# Annotated walk-through of a nanobody interface on a nucleotidyltransferase domain

On the patch of target studied here, one acidic side chain stands out: a helical aspartate that three binder residues reached at once in the starting model. The target is the polymerase beta nucleotidyltransferase domain-containing protein from an unclassified member of the Spirochaetota, and the binder is a nanobody, a single antibody domain of 115 residues. Every structure and every binding outcome below was computed, not measured.

Target sequence: MRNKQFIKDIKHELEEEFGDLIYRVTLFGSRVARSAHNDSDYDVLIVLRKIIGWRAKDKIFDAIALLNIKYDCIIDAHIVAEPELLMLKGKQPYIQAALKTGVTA
Starting nanobody sequence: QVQLQESGGGLVQPGGSLRLSCAASGSISIFDALGWYRQPPGKQREWVATITSSGRTKYADSVKGRFAISRDNAKNTVYLQMNDLKPEDTAVYYCNAYAKRATSWGQGTQVTVSS

In silico complex, binder last:
């Protein structure tokens, strides 16, 4: 399966549940850095348009659990809000690398 | 390690109904999501339905309106109610469960829809 199509499908599923809260969804890590093999986790950065509380984050992780079953995969989701990209949280090396070199939908 | 075992499959005529059960060897409350897959003869496994820990359900388009997934935490069991069965529903049905970044699968139960 192509990484671009997979990440487009994941974004679409999240947008159906959360609408325009979902800004971008980026696949990164081992699936992007070299040819993927079937047993690798999917490292996914989810960028939200705004900062949300823990109850709203729980709903996103509930949706990720559904997608893990639906797509028979393991999604390792990382959530950041767009305003946080300029803060210490967004400056973490793995987030910056994902934004530069990941496959974005 | 929680084990899953399906039951309730069998032979049924078109238009008929079956209820599949998936019994867990431990508490199903530890799972973030539970679901059903099926593998038709000569085809790849395909997703059928999912229920999350919050009770949210989703279905494949081919079964919407005919199938219903549910769970009973007290009985550590997940169900798939299948109504208005069609020959194309013939498959081995598997339950699965996701928790702690891992997926567990049952052994499967055969459903055959034939006149």
């Amino acid at each position: 399966m192509r990484n671009k199509q997979f990440i487009k499908d994941i974004k679409h599923e999240l947008e159906e549940e959360f609408g325009d809260l979902i800004y971008r969804v980026t696949l990164f890590g081992s699936r992007v850095a070299r040819s993927a093999h079937n047993d690798s986790d999917y490292d996914v950065l989810i960028v939200l348009r705004k900062i949300i509380g823990w109850r709203a984050k729980d709903k996103i992780f509930d949706a990720i659990a559904l997608l893990n079953i639906k797509y028979d995969c393991i999604i390792d989701a990382h959530i950041v809000a767009e305003p946080e990209l300029l803060m210490l949280k967004g400056k973490q090396p793995y987030i910056q690398a994902a934004l530069k070199t990941g496959v974005t939908a | 390690q929680v084990q899953l075992q399906e039951s309730g499959g069998g032979l049924v005529q078109p238009g008929g109904s079956l209820r599949l059960s998936c019994a867990a060897s431990g508490s199903i409350s530890i799972f973030d999501a539970l679901g059903w897959y099926r593998q038709p003869p000569g085809k790849q496994r395909e997703w059928v339905a999912t229920i999350t820990s919050s009770g949210r359900t989703k279905y494949a388009d081919s079964v919407k309106g005919r199938f219903a997934i549910s769970r009973d935490n007290a009985k550590n069991t997940v169900y798939l109610q299948m109504n208005d069965l069609k020959p194309e529903d013939t498959a081995v049905y598997y339950c699965n469960a996701y928790a702690k970044r891992a997926t567990s699968w049952g052994q499967g139960t055969q459903v055959t829809v034939s006149s």

Residues are numbered sequentially along each chain as shown, not by an antibody numbering scheme.

The aspartate is target Asp62. In the starting model, binder Thr52 and Ser54 hydrogen-bonded to it and binder Arg56 formed a salt bridge with it, all three from CDR2, the second of the nanobody's binding loops. Beside this acidic spot lay a greasy strip made of target Ala65, Leu66 and Ile69, covered by binder Ala33, Tyr37, Trp47, Thr50 and Tyr98. At the edges, binder Lys58 paired with target Glu13, and binder Arg101 paired with target Asp41 and Asp76. The site therefore mixed negative charge with oily surface, and each swap tested one side of that mixture or both. Each mutant was compared with the parent sequence, meaning the best design up to that point.

1. The first mutant carried two swaps, Asp32→Met in CDR1 and Tyr98→Leu in CDR3. In the parent sequence, Asp32 made only slight contact with target Ala65, while Tyr98 hydrogen-bonded to target Asn68 and packed against Asn68, Ile69 and Ile74. The effect of the pair on binding, judged against the parent sequence, was predicted to be a clear improvement, and the mutant became the new parent sequence. Met32 now packed against Ala65, and Leu98 covered Ala65, Asn68 and Ile69, giving up the hydrogen bond and the contact with Ile74. A likely reason is that two apolar side chains suited the greasy strip, though the pair cannot show how much each contributed.

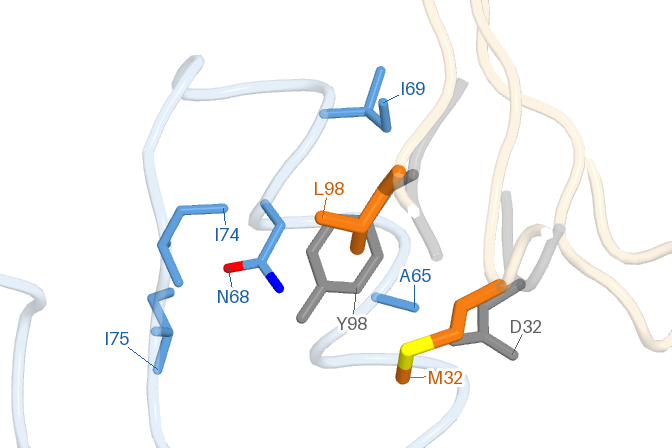
Close-up of Asp32→Met and Tyr98→Leu, with the old side chains gray, the new ones orange and target residues including Ala65, Asn68 and Ile69 blue. Each close-up shows one of several predicted models, with close polar atoms joined by dashes; a bond that most other predictions lack is treated as absent in the text.

2. The next mutant tested Thr50→His in CDR2. Thr50 sat over the greasy strip, packing against target Leu66 and Ile69. In silico, this swap was expected to lower affinity for the target by a large margin, so the parent sequence stayed as it was. The model found no dependable placement for the mutant, so no new contacts could be read. Histidine is larger and more polar than threonine, which probably made it a poor neighbor for leucine and isoleucine.

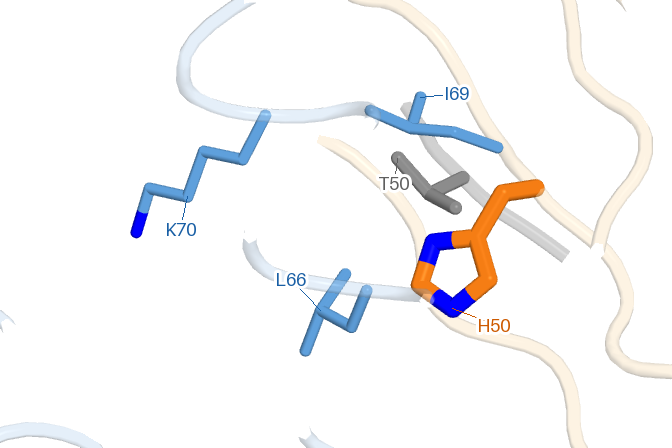
Close-up of Thr50→His with target residues Leu66, Ile69 and Lys70.

3. Ser54→Gly, also in CDR2, removed a side chain near the central aspartate. Ser54 had hydrogen-bonded to target Asp62. There was reason to expect that the swap would make binding to the target stronger, by a clear step, and Gly54 was carried forward into the parent sequence. Glycine has no side chain to offer, yet a hydrogen bond to Asp62 remained, now made by the binder's backbone. That shows how the contact could survive the swap, but it does not explain why the prediction improved.

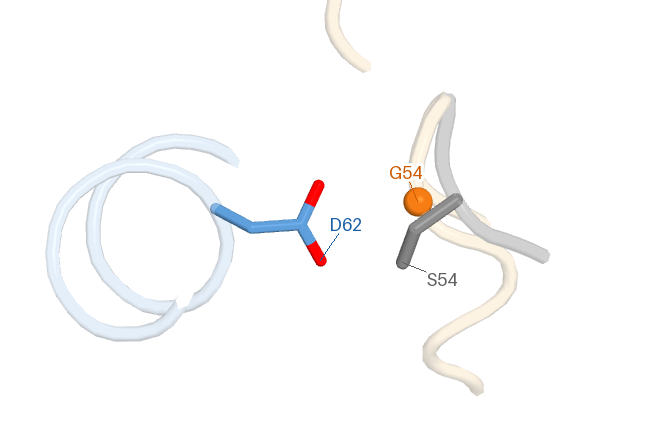
Close-up of Ser54→Gly beside target residue Asp62.

4. Met32→Trp returned to CDR1, where Met32 packed against target Ala65. The effect of this swap on binding, judged against the parent sequence, was predicted to be a large reduction, and Met32 was kept. The modelled complex lost its definition, leaving no reliable contacts for Trp32. Tryptophan is much bulkier than methionine, so crowding is a plausible cause.

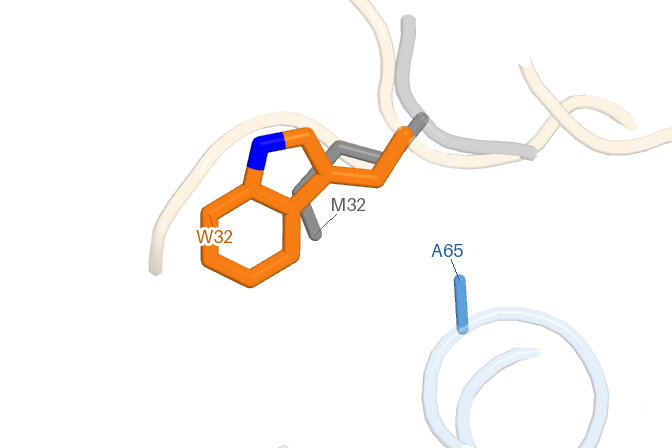
Close-up of Met32→Trp with target residue Ala65.

5. Arg56→Tyr changed the most heavily engaged side chain in CDR2. Arg56 formed salt bridges with target Glu17 and Asp62, hydrogen-bonded to the backbone of target Lys59, and packed against Ala63 and Leu66. In silico, the swap was expected to lower affinity for the target, by a clear but not drastic amount, and the parent sequence was unchanged. Tyr56 kept a hydrogen bond to Glu17 and packed against Glu17, Ala63 and Leu66, but the contacts with Asp62 and Lys59 were gone. The likely reason is charge: tyrosine is neutral and could not replace arginine's attraction to two acids.

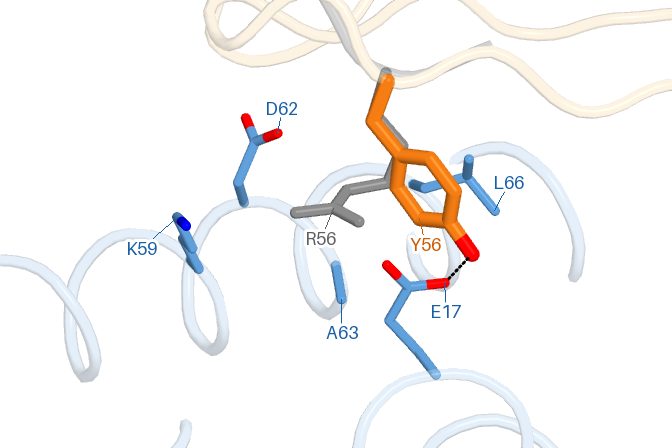
Close-up of Arg56→Tyr with target residues Glu17, Lys59, Asp62, Ala63 and Leu66.

6. Leu98→Trp put a large aromatic side chain in CDR3. Leu98 had packed against target Ala65, Asn68 and Ile69. There was reason to expect that this swap would make binding to the target much weaker, and Leu98 stayed in the parent sequence. The model gave no trustworthy position for Trp98, so its contacts cannot be described. Tryptophan is far larger than leucine and may not have fitted in the same space.

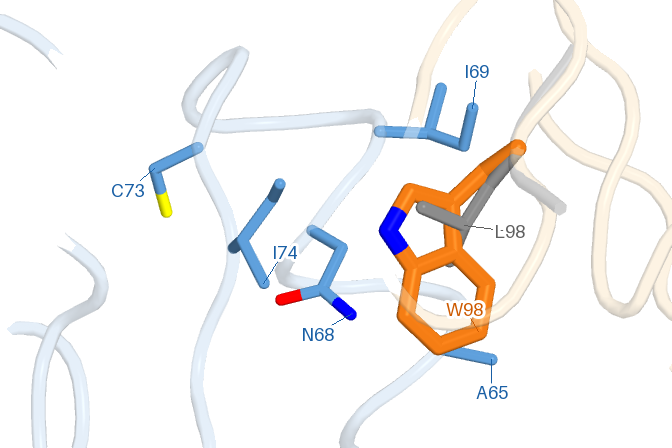
Close-up of Leu98→Trp with target residues including Ala65, Asn68, Ile69 and Ile74.

7. Arg101→Phe replaced the charged CDR3 residue that formed salt bridges with target Asp41 and Asp76. The effect of the swap on binding, judged against the parent sequence, was predicted to be a large reduction, so Arg101 was retained. Phe101 formed no salt bridge and only grazed target Ile74 and Asp76. Nearby, binder Ala33 gained packing against target Ile69 while binder Asn96 lost it. An oily, uncharged ring was probably a poor match for a spot flanked by two acids.

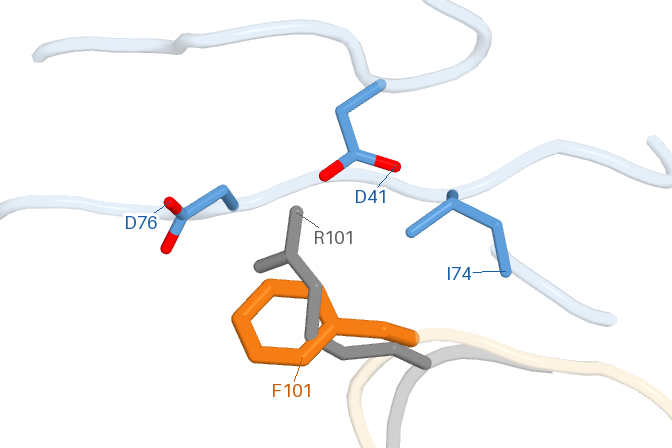
Close-up of Arg101→Phe with target residues Asp41, Ile74 and Asp76.

8. Ala97→Trp enlarged a small CDR3 residue that had made only marginal contact with target Ile69. In silico, the swap was expected to lower affinity for the target severely, and the parent sequence kept Ala97. No firm binding arrangement emerged, so the new contacts are unknown. Going from alanine to tryptophan adds a great deal of bulk, and a lack of room is the simplest inference.

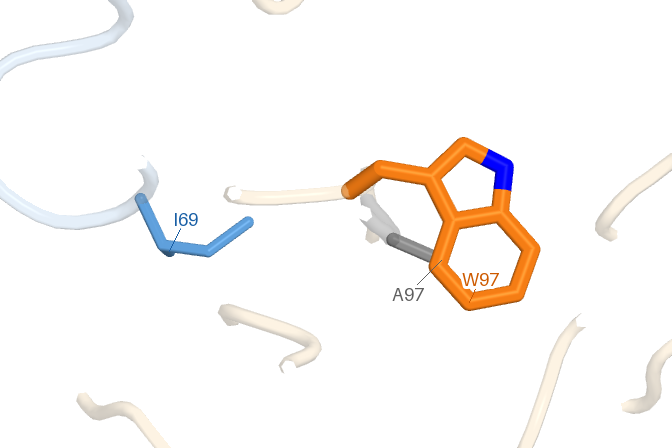
Close-up of Ala97→Trp near target residue Ile69, with the mutant laid onto the earlier design's pose.

9. Leu98→His revisited the CDR3 leucine that packed against target Ala65, Asn68 and Ile69. There was reason to expect that the swap would make binding to the target much weaker, and the parent sequence again kept Leu98. The model did not settle on a position for His98. Histidine is more polar than leucine, which probably suited the apolar side chains of Ala65 and Ile69 less well.

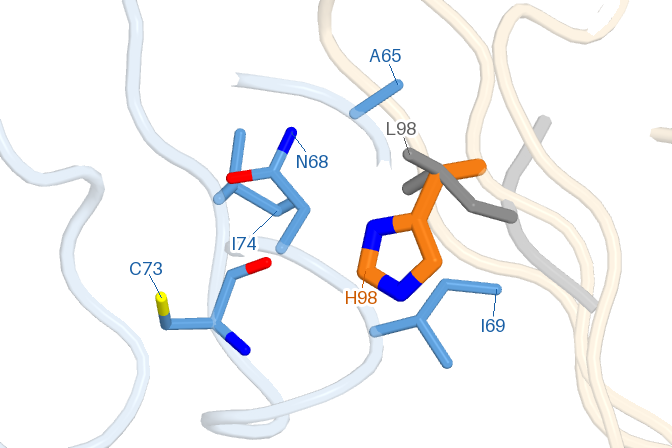
Close-up of Leu98→His with target residues including Ala65, Asn68, Ile69 and Ile74.

10. Ala102→Leu lengthened a CDR3 side chain at the margin of the interface, where Ala102 lightly touched target Ile74. The effect of the swap on binding, judged against the parent sequence, was predicted to be neutral, and it was not carried forward. Leu102 touched Ile74 just as lightly. With the contact essentially unchanged, a flat result was unsurprising.

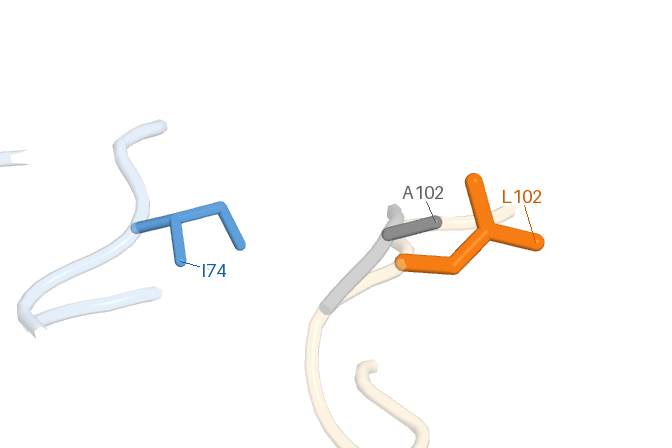
Close-up of Ala102→Leu with target residue Ile74.

11. This mutant reversed two charges at once: Lys58→Asp in CDR2 and Arg101→Glu in CDR3. Lys58 formed salt bridges with target Glu13 and Glu16 and packed against Leu66, while Arg101 paired with target Asp41 and Asp76. In silico, the double swap was not expected to alter affinity for the target, and the parent sequence stayed in place. Asp58 still packed against Leu66 and sat close to Glu13, a like charge, but it formed a new salt bridge with target Lys70. Glu101 merely brushed Ile74. The Lys70 pairing may have offset some of what was lost, but the two swaps cannot be separated. The result also cautions against blaming the outcome of Arg101→Phe on lost salt bridges alone.

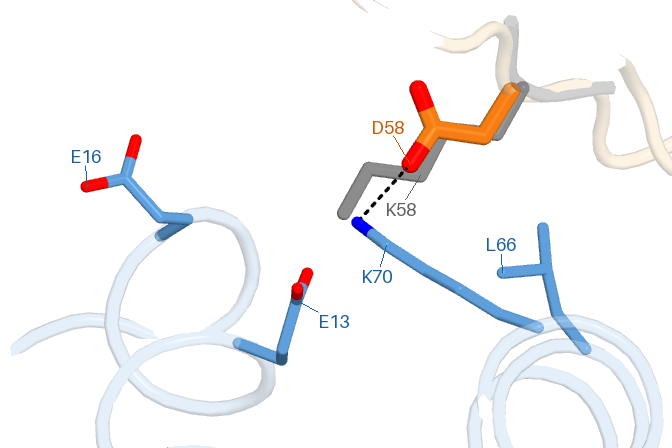
Close-up of Lys58→Asp with target residues Glu13, Glu16, Leu66 and Lys70.

12. Thr50→Val returned to the CDR2 position over target Leu66 and Ile69, both of which Thr50 packed against. There was reason to expect that the swap would make binding to the target stronger, by a clear step, and Val50 entered the parent sequence. Val50 packed against the same two residues. Elsewhere, binder Ser53 gained a hydrogen bond to target Asp62 and binder Arg56 gained packing against Glu17, while binder Asn96 lost its packing against Ile69. Valine is close to threonine in size but wholly apolar, which probably suited its greasy neighbors better.

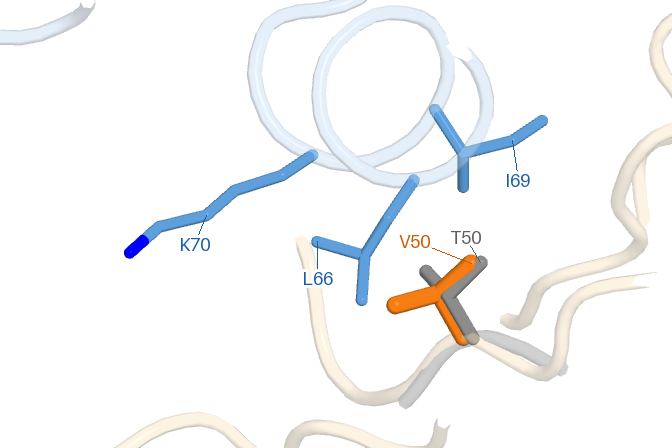
Close-up of Thr50→Val with target residues Leu66, Ile69 and Lys70.

13. Arg56→Gln tested the CDR2 arginine again. In the new parent sequence, Arg56 formed salt bridges with target Glu17 and Asp62, hydrogen-bonded to the backbone of Lys59, and packed against Glu17, Asp62, Ala63 and Leu66. The effect of the swap on binding, judged against the parent sequence, was predicted to be a clear reduction, and Arg56 was kept. Gln56 retained only a hydrogen bond to Glu17 and packing against Leu66, and binder Ser53 lost its hydrogen bond to Asp62. Glutamine is polar but uncharged, so the missing positive charge is again the likely reason.

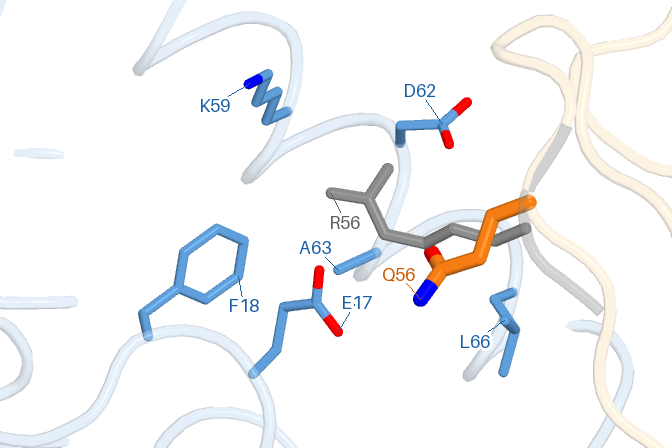
Close-up of Arg56→Gln with target residues including Glu17, Lys59, Asp62, Ala63 and Leu66.

14. Ser53→Arg placed a long, positive side chain in CDR2, where Ser53 had hydrogen-bonded to target Asp62. In silico, the swap was not expected to alter affinity for the target, and the parent sequence kept Ser53. Arg53 made only fleeting contact with Asp62, and binder Met32 lost its packing against Ala65. Attraction between arginine's charge and the aspartate may have made up for the lost contacts, but the model does not establish this.

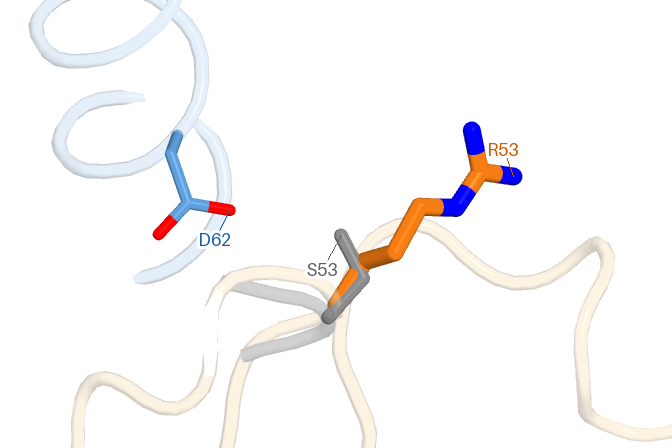
Close-up of Ser53→Arg with target residue Asp62.

15. Two CDR1 swaps came together: Ile30→Ser and Met32→Asp, the second restoring the starting residue. Ile30 had no steady contact with the target, and Met32 packed against target Ala65. There was reason to expect that the pair would make binding to the target neither stronger nor weaker, and neither swap was adopted. Ser30 also lacked a steady contact, and Asp32 only skimmed Ala65. The packing of Met32 on a single small alanine may have been worth little, although the companion swap leaves room for doubt.

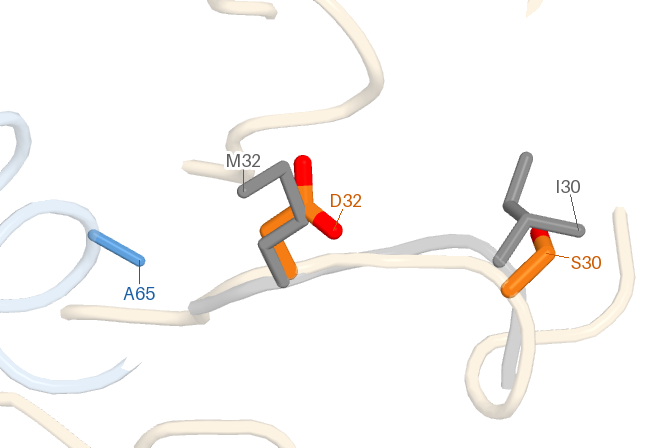
Close-up of Ile30→Ser and Met32→Asp with target residue Ala65.

16. Thr52→Ser trimmed a CDR2 side chain that hydrogen-bonded to target Asp62 and packed against both Asp62 and Leu66. The effect of the swap on binding, judged against the parent sequence, was predicted to be neutral, and Thr52 remained. Ser52 kept the hydrogen bond but lost the packing, and binder Arg56 no longer packed against Asp62 or Leu66. Serine shares threonine's hydroxyl group, and keeping that polar contact may have been enough.

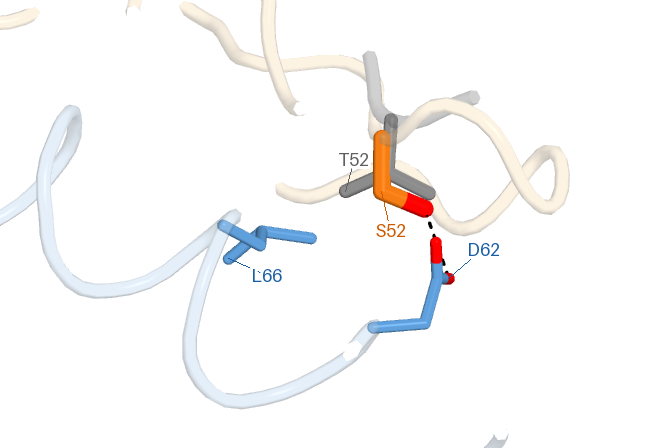
Close-up of Thr52→Ser with target residues Asp62 and Leu66.

17. Thr52→Ser was then paired with Thr103→Val in CDR3. Thr52 had the contacts just described, and Thr103 barely met target Ile74. In silico, the pair was not expected to alter affinity for the target, so the parent sequence did not change. Ser52 hydrogen-bonded to Asp62 and packed against Leu66, while Val103 lightly touched Ile69 and Ile74. Binder Asn96 gained packing against Ile69, and Arg56 lost its packing against Asp62 and Leu66. These small gains and losses may simply have balanced.

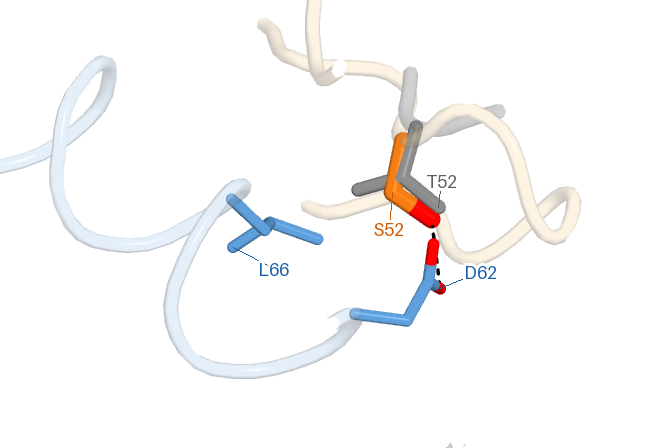
Close-up of Thr52→Ser, from the mutant that also carried Thr103→Val, with target residues Asp62 and Leu66.

18. Leu98→Gly and Arg101→Met changed two CDR3 residues together. Leu98 packed against target Ala65, Asn68 and Ile69, and Arg101 formed salt bridges with target Asp41 and Asp76. There was reason to expect that the pair would make binding to the target much weaker, and the parent sequence was retained. No credible arrangement was modelled, so new contacts could not be assigned. The pair removed a greasy side chain and a positive charge, either of which could have mattered, and nothing here divides the blame.

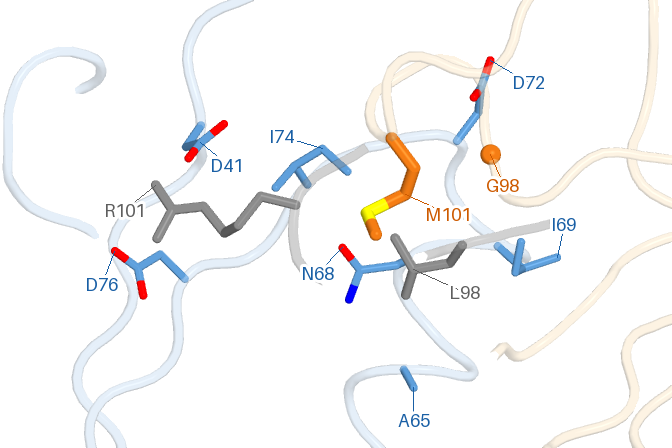
Close-up of Leu98→Gly and Arg101→Met, laid onto the earlier design's pose, with target residues including Asp41, Ala65, Ile69 and Asp76.

The overall best was the mutant of paragraph 12, which differed from the starting nanobody by Asp32→Met, Thr50→Val, Ser54→Gly and Tyr98→Leu. Its binding was predicted to be far stronger than that of the start, and its interface was modelled with confidence.

Best nanobody sequence: QVQLQESGGGLVQPGGSLRLSCAASGSISIFMALGWYRQPPGKQREWVAVITSGGRTKYADSVKGRFAISRDNAKNTVYLQMNDLKPEDTAVYYCNALAKRATSWGQGTQVTVSS

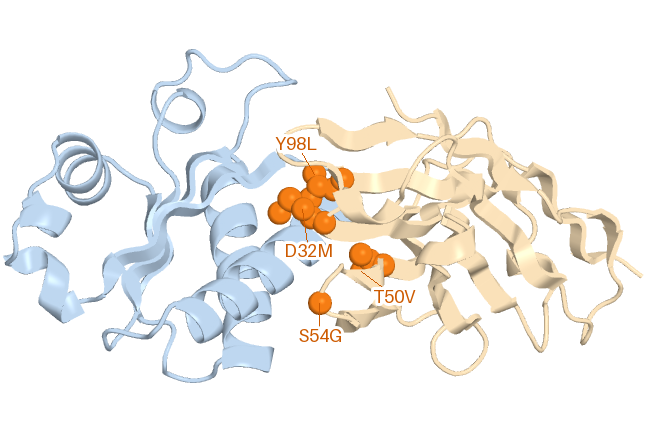
The whole final complex, with the target pale blue, the binder pale orange and the side chains that differ from the start shown as orange spheres.

What did this target want from a binder? Around target Asp62 and Glu17, the predictions favored a positive charge at binder position 56: arginine outranked both tyrosine and glutamine. Near the same aspartate, they favored glycine over serine at position 54, accepted threonine or serine at 52, and accepted serine or arginine at 53.

Over target Leu66 and Ile69, they favored a compact, apolar side chain at position 50, with valine ahead of threonine and histidine far behind. At position 98, leucine was favored over tryptophan and histidine. Its advantage over the original tyrosine is less certain, because that swap came with another. Position 97 was best left small, since tryptophan there was predicted to be very costly. Position 32 tolerated methionine and probably aspartate, but not tryptophan.

Arginine at position 101 remained the safest choice beside target Asp41 and Asp76, since phenylalanine was predicted to do much worse. Glutamate was tolerated there only alongside Lys58→Asp, so neither charge reversal should be trusted alone. Binder Ala33, Tyr37 and Trp47 also contacted the greasy strip, but they were never varied, so their importance is untested. Overall, the predictions favored positive charge facing the acids, modest apolar side chains over the strip, and no bulky aromatic swaps at positions 32, 97 and 98.